Side-chain changes in a nanobody designed against the toxin RelE

The starting design was a 126-residue nanobody that sat with CDR2 against a helical face of its target, the addiction module toxin RelE from Bacteroidota, and CDR3 along the target's N-terminal strand. All structures and outcomes here came from computer prediction, and nothing was measured at the bench.

Target sequence: MSFNINYTPFFEKEFKKLYKKHRSLKDDLNKLINQLAENPQAGESIGNDCYKIRMSISSKGKGKSGGARIITHVKFVNEKVFLVSIYDKSDISTIAEEQILIRLQNIK

Starting nanobody: EVQLVESGGGVVQPGGSLRLSCAASGFTSSIRTMYWYRQAAGIERELIASISLGGLTLYVDSVKGRFTISRDNSENTMYLQMNSLRAEDTGLYYCAKSEDPDGSSLNLRNKGNLVWGQGTLVTVSS

Here is the predicted structure of the unmutated complex.
């Protein structure tokens, strides 16, 4: 059973900003989408059926502390995973829970 | 309601290129993610590429690196540039959009209602 992977407007905006800096990001995201479709709960649980998953930014090279984080929200009944946020760990350490909750209000 | 019309199919030799177009008309403001599917003889339609309104893309492994999906939102048109074509790429190519109220899936695997175009035939033969 495979989940649909859905984007949100917030995620799209953040992805476009990062893609300008990191040419590999579309390929990196494609790999993650394939993983999430088969394992919708991948990553660290952060409550509210949300998960924080680590994604390497291949064009960065090493990928030690410079990888990306993606926040997901899983709608199990609908078999959907929503991409809520993406950020570069080197730019911010994490996204505030209040921001995540605001973004979830736009997910049906 | 949305209508989708594909064009650009044809006969090409292995290694060749084709560029498919999908023109959308009608209530186009409802369109978010658009998809290319293909159907070889005797096989179910398979998603091969998708593109979100904002330009996020997904490709299946069999076309990655050879096919490029793009869209021009001002003209309500989606494209599929197909390079390095192989015999196994032969099939009927369909443009689609989801009628799912969400409309935001990148990897939609025929789990929702889709609006389909009529298809454009691509034949790769020597």
């Amino acid at each position: 059973m495979s989940f649909n992977i859905n984007y949100t407007p917030f995620f799209e905006k953040e992805f476009k900003k990062l893609y300008k800096k990191h040419r590999s990001l579309k390929d990196d995201l494609n790999k993650l989408i394939n993983q999430l479709a088969e394992n919708p709960q991948a990553g660290e649980s952060i409550g509210n059926d949300c998960y924080k998953i680590r994604m390497s930014i291949s064009s960065k090279g090493k990928g030690k502390s410079g990888g990306a984080r993606i926040i997901t929200h899983v709608k199990f009944v609908n078999e959907k995973v929503f991409l809520v946020s993406i950020y570069d760990k080197s730019d911010i350490s994490t996204i505030a829970e209040e921001q995540i909750l605001i973004r979830l209000q736009n997910i049906k | 309601e949305v209508q989708l019309v594909e064009s650009g199919g044809g006969v090409v030799q292995p290694g060749g290129s084709l560029r498919l177009s999908c023109a959308a008309s009608g209530f186009t403001s409802s369109i978010r993610t658009m998809y290319w599917y293909r159907q070889a003889a005797g096989i179910e339609r398979e998603l091969i590429a998708s593109i979100s309104l904002g330009g996020l893309t997904l490709y299946v492994d069999s076309v990655k690196g050879r096919f490029t999906i793009s869209r021009d939102n001002s003209e309500n048109t989606m494209y599929l540039q197909m390079n390095s074509l192989r015999a196994e790429d032969t099939g009927l190519y369909y443009c689609a959009k989801s009628e799912d109220p969400d409309g935001s899936s990148l990897n939609l695997r025929n789990k929702g209602n889709l609006v389909w175009g009529q298809g454009t035939l691509v034949t790769v033969s020597s």

Numbering is sequential along each chain and follows no antibody scheme. In CDR2, L56 lay among target Y7, F11, E12, F15 and L29, L58 rested on target N30 and I33, and S52 hydrogen bonded to target E12. In CDR3, L106 and N107 bonded to the backbone of the target strand. Binder K64 formed a salt bridge with target D27, binder D100 and D102 with target K80, and binder R109 with target E38. Every change below was made in the nanobody.

The first trial combined L58Q and R109H, and it underperformed the start in silico. Glutamine traded leucine's packing on target N30 and I33 for a hydrogen bond to target N34. Histidine still touched target S2 and added a backbone hydrogen bond to target N4, but this shorter, mostly neutral residue lost the salt bridge to target E38. Either loss could have been responsible.

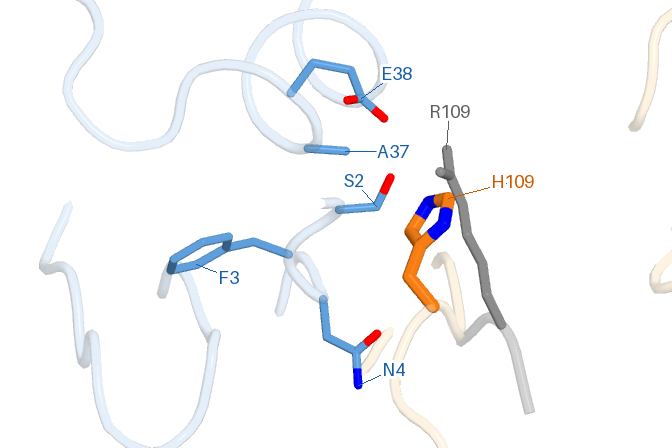
R109H near target S2, F3, N4, A37 and E38, with the old side chain in gray, the new one in orange and target residues in blue. These views use one predicted model apiece and draw its polar contacts as dashes; a bond that most other predictions lack is treated as absent in the text.

N107Y, in CDR3, also underperformed the starting design. Asparagine had hydrogen bonded to the backbone of target F3 and I5 while fitting against target N4, I5 and I33. The tyrosine variant could not be placed reliably, probably because a bulky ring cannot reproduce the way a small amide bonds to a strand edge.

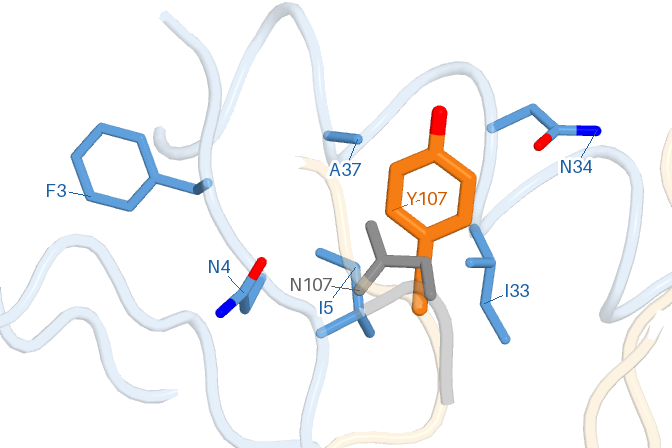
N107Y with target F3, N4, I5, I33, N34 and A37.

L56I and L58Y, made together in CDR2, outperformed the start in silico and were carried forward. Isoleucine kept contact with target Y7, F11, E12 and F15 but no longer reached L29. Tyrosine lay against target I33 and N34 and hydrogen bonded to N34, a plausible match for a partly greasy, partly polar helix surface. The pose shifted too. Binder L106 and L108 gained backbone pairing with target Y7 and I5, and binder N107 bonded to target N6. Binder D102 and S104 lost their bonds to N6, and D102 also lost its salt bridge. Neither change can be credited alone.

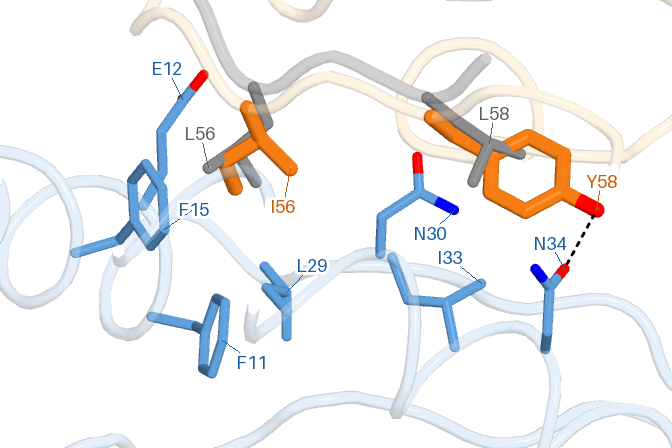
L56I and L58Y with target F11, E12, F15, L29, I33 and N34.

Y58D underperformed this new best design by a wide margin. The ring that had covered target I33 and N34 was gone, and no dependable pose emerged. A short, charged side chain is probably a poor neighbor for the target's isoleucine.

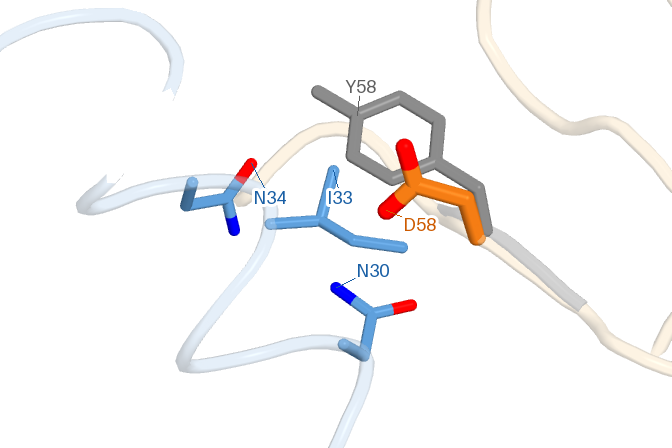
Y58D laid onto the earlier pose, with target N30, I33 and N34.

With L106F in CDR3, the design performed about level with the best design so far, and leucine stayed. Phenylalanine preserved the backbone pairing and packing with target Y7 and also reached target P9, while binder N107 exchanged its bond to target N6 for contact with N4. There seemed to be room for a ring but little to gain from it.

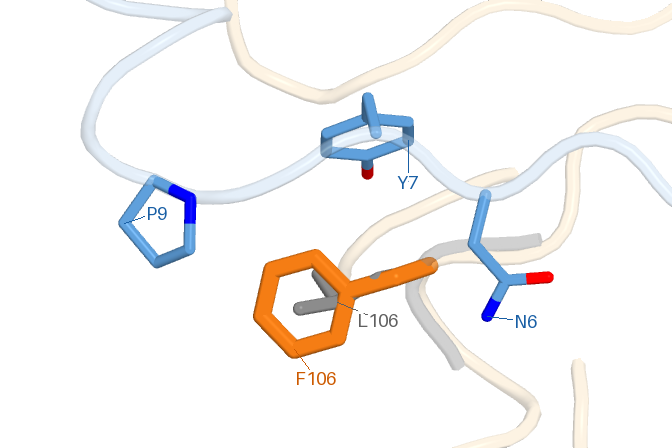
L106F with target N6, Y7 and P9.

T57G, in CDR2, underperformed heavily in silico. Threonine had only grazed target K26 and N30, so lost contacts hardly explain why the variant lacked a clear pose. Glycine may have loosened the backbone between binder I56 and Y58.

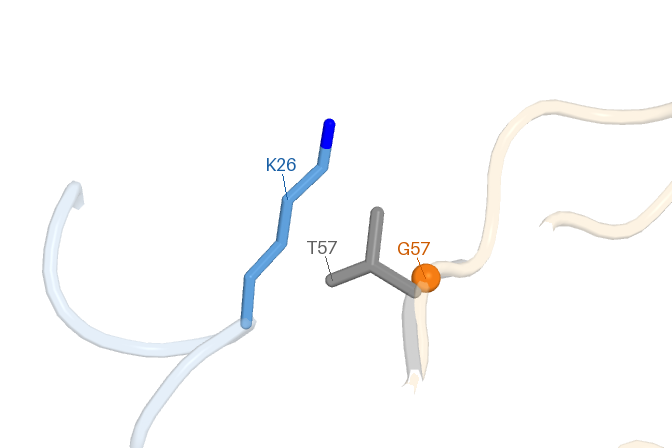
T57G beside target K26.

The next trial, R32Y in CDR1, greatly underperformed the best design so far. Arginine had made only marginal contact with target Y7, yet the tyrosine variant's placement was uncertain. The contacts leave this result unexplained.

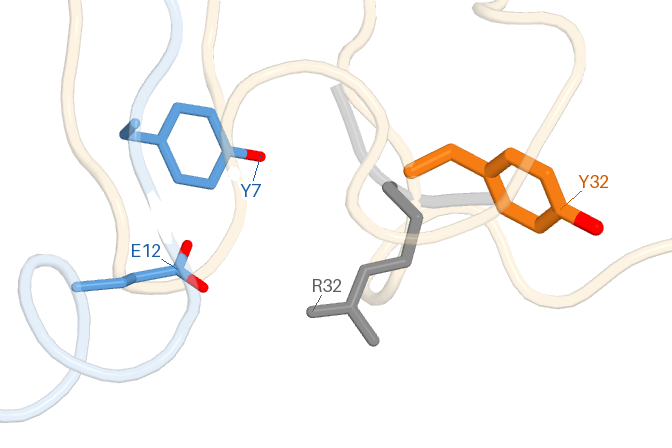
R32Y laid onto the earlier pose, with target Y7 and E12.

S105L, in CDR3, underperformed by a large margin as well. Serine had just brushed target Y7, and leucine gave no trustworthy pose. A larger side chain may have disturbed the neighboring stretch of loop that paired with the target strand.

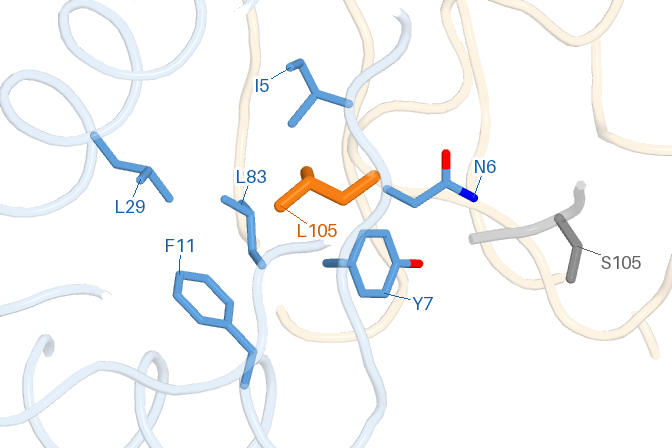
S105L laid onto the earlier pose, with target I5, N6, Y7, F11, L29 and L83.

Y58T strongly underperformed in silico. The variant had no convincing placement. Threonine has a hydroxyl, as tyrosine does, but is presumably too short to cover target I33 and bond to N34. Together with the aspartate result, this suggested that the position needed reach and packing surface.

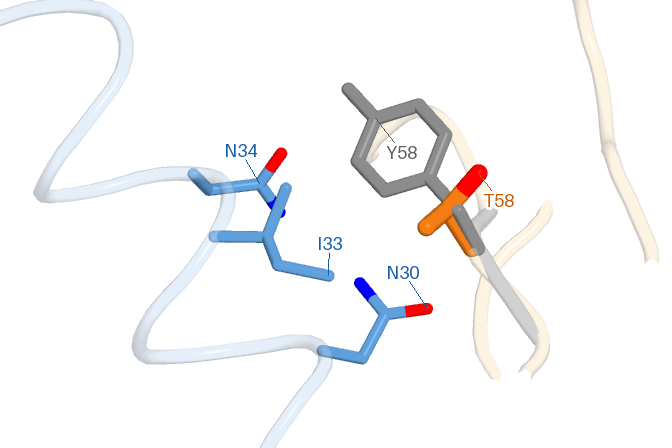
Y58T laid onto the earlier pose, with target N30, I33 and N34.

The CDR2 change S52N left the design underperforming severely. Serine had tucked against target Y7 while hydrogen bonding to target E12. Asparagine can also donate hydrogen bonds, but its larger amide may not have fitted, although the pose was too uncertain to confirm that.

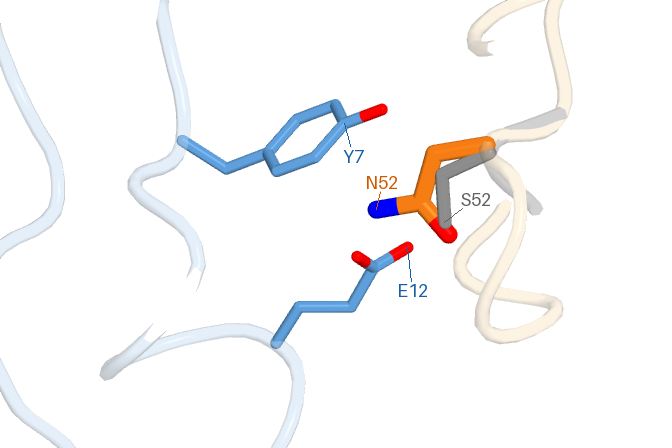
S52N laid onto the earlier pose, with target Y7 and E12.

T57S outperformed the best design so far in silico and was kept. Serine touched target K26 and N30 as lightly as threonine had, and the differences appeared in CDR3. Binder D102 regained its bond to target N6 and its salt bridge to K80, and binder S104 paired with the backbone of target Y7. The bonds that binder L106, N107 and L108 had gained in the earlier shift disappeared. Serine may have let CDR2 settle without the floppiness of glycine, but the local contacts do not explain the gain.

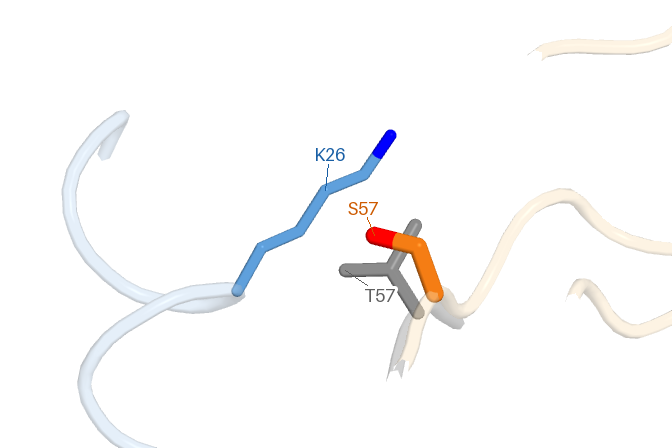
T57S beside target K26.

Adding G103D in CDR3 gave a design that outperformed its parent and became the best design so far. Glycine had scarcely touched target Y7, and aspartate scarcely touched target N6. Further along the loop, binder S105 gained a backbone hydrogen bond to target N6, R109 met target F3, and N110 bonded to the backbone of target S2. Binder D102 again lost its links to target N6 and K80. The benefit therefore looked indirect, perhaps coming from a change in loop shape.

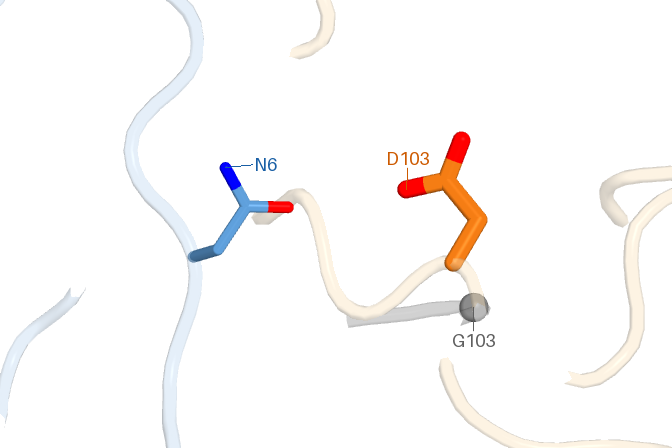
G103D beside target N6.

L108K, also in CDR3, underperformed sharply in silico. Leucine had only skimmed target N4, and lysine found no lasting partner. Binder I56 gained contact with target Y7 and L29, and S104 bonded to target N6, but binder G55 lost its backbone bond to target K26 and Y58 lost packing on target N30 and N34. Leucine may have been supporting the nanobody's own loop structure.

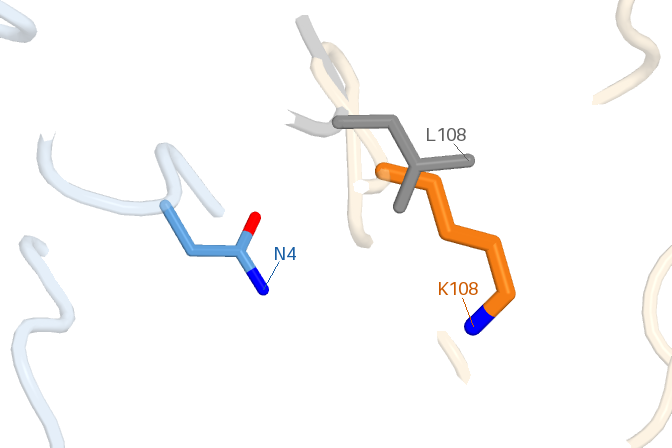
L108K beside target N4.

In CDR1, T33L roughly matched the best design so far and was not adopted. Hydrophobic contact with target Y7 replaced a hydrogen bond to the same residue, whose ring and hydroxyl allow either kind of partner. Elsewhere, binder I56 reached target Y7 and D61 bonded to target N34, while binder Y58, L106 and R109 lost packing on target N34, I33 and F3, respectively. The gains and losses may have cancelled.

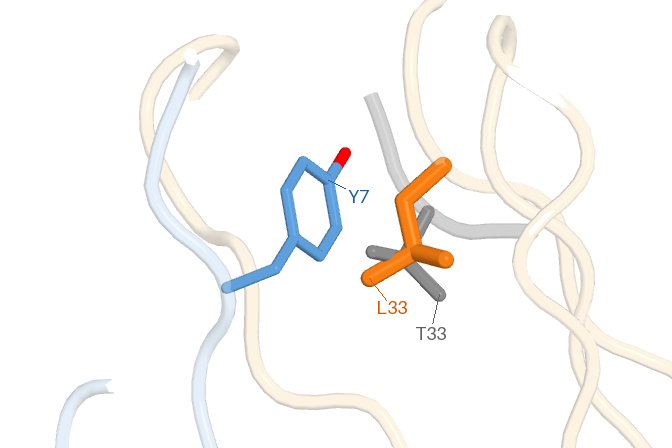
T33L beside target Y7.

S105H underperformed by a long way in silico. By now serine lay against target N4 and made a backbone hydrogen bond to target N6, whereas histidine simply leaned on N6. Binder L106 gained contact with target I5, but N107 lost both its packing and its hydrogen bond there, and binder K64 left target N30. As with leucine, bulk at this position seemed to upset the fit along the strand.

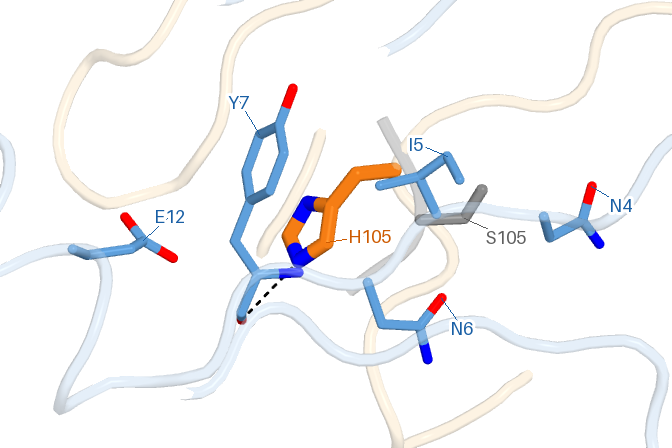
S105H with target N4, I5, N6, Y7 and E12.

The pair I56L and S104T came out about even with the best design so far, and neither was retained. Leucine added target Y7 to the contacts with F11, E12 and F15, and threonine reproduced serine's packing and hydrogen bonds with target Y7. Both conservative changes appeared tolerable, though opposing effects cannot be excluded.

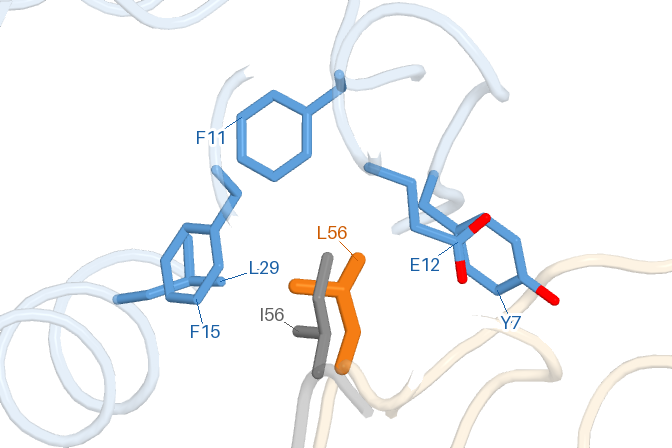
I56L with target Y7, F11, E12, F15 and L29.

I56R drastically underperformed in silico. Isoleucine had nestled against target F11, E12 and F15, and with arginine no reliable pose was found. Even with the acidic E12 nearby, a long, charged side chain probably suited this largely hydrophobic patch poorly.

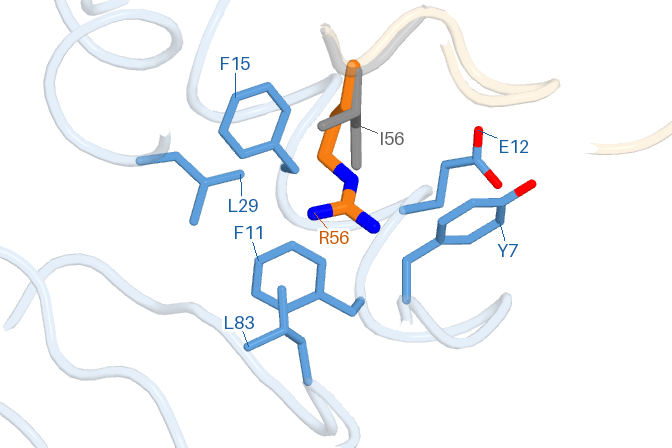
I56R laid onto the earlier pose, with target Y7, F11, E12, F15, L29 and L83.

The best design overall carried L56I, T57S, L58Y and G103D. It far outperformed the start in silico, and its interface was predicted with confidence.

Final nanobody: EVQLVESGGGVVQPGGSLRLSCAASGFTSSIRTMYWYRQAAGIERELIASISLGGISYYVDSVKGRFTISRDNSENTMYLQMNSLRAEDTGLYYCAKSEDPDDSSLNLRNKGNLVWGQGTLVTVSS

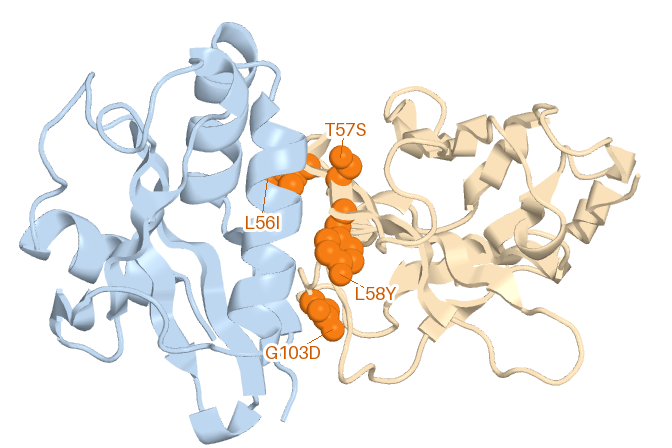
The whole final complex, with the target in pale blue, the binder in pale orange and side chains that differ from the start as orange spheres.

Against this target, the predictions favor a binder that holds the helical face and the strand edge together. On the helices, they favor isoleucine or leucine at binder position 56 against target F11 and F15, tyrosine at 58 over target I33 and N34, and a small serine at 52 to meet target Y7 and E12, with serine also preferred at 57. Along the strand, binder residues 104 to 107 supply much of the hydrogen bonding, with a small hydroxyl side chain at 104, serine at 105, leucine or phenylalanine at 106 and asparagine at 107. Aspartate is favored over glycine at 103, and binder R109 and N110 extend the interface to target S2, E38 and E79.

The predictions argue against arginine at 56, short polar residues at 58, glycine at 57 and extra bulk at 52, 105 or 107. They also call for care with residues that hardly meet the target, since the changes tried at binder R32 and L108 both carried a large predicted cost.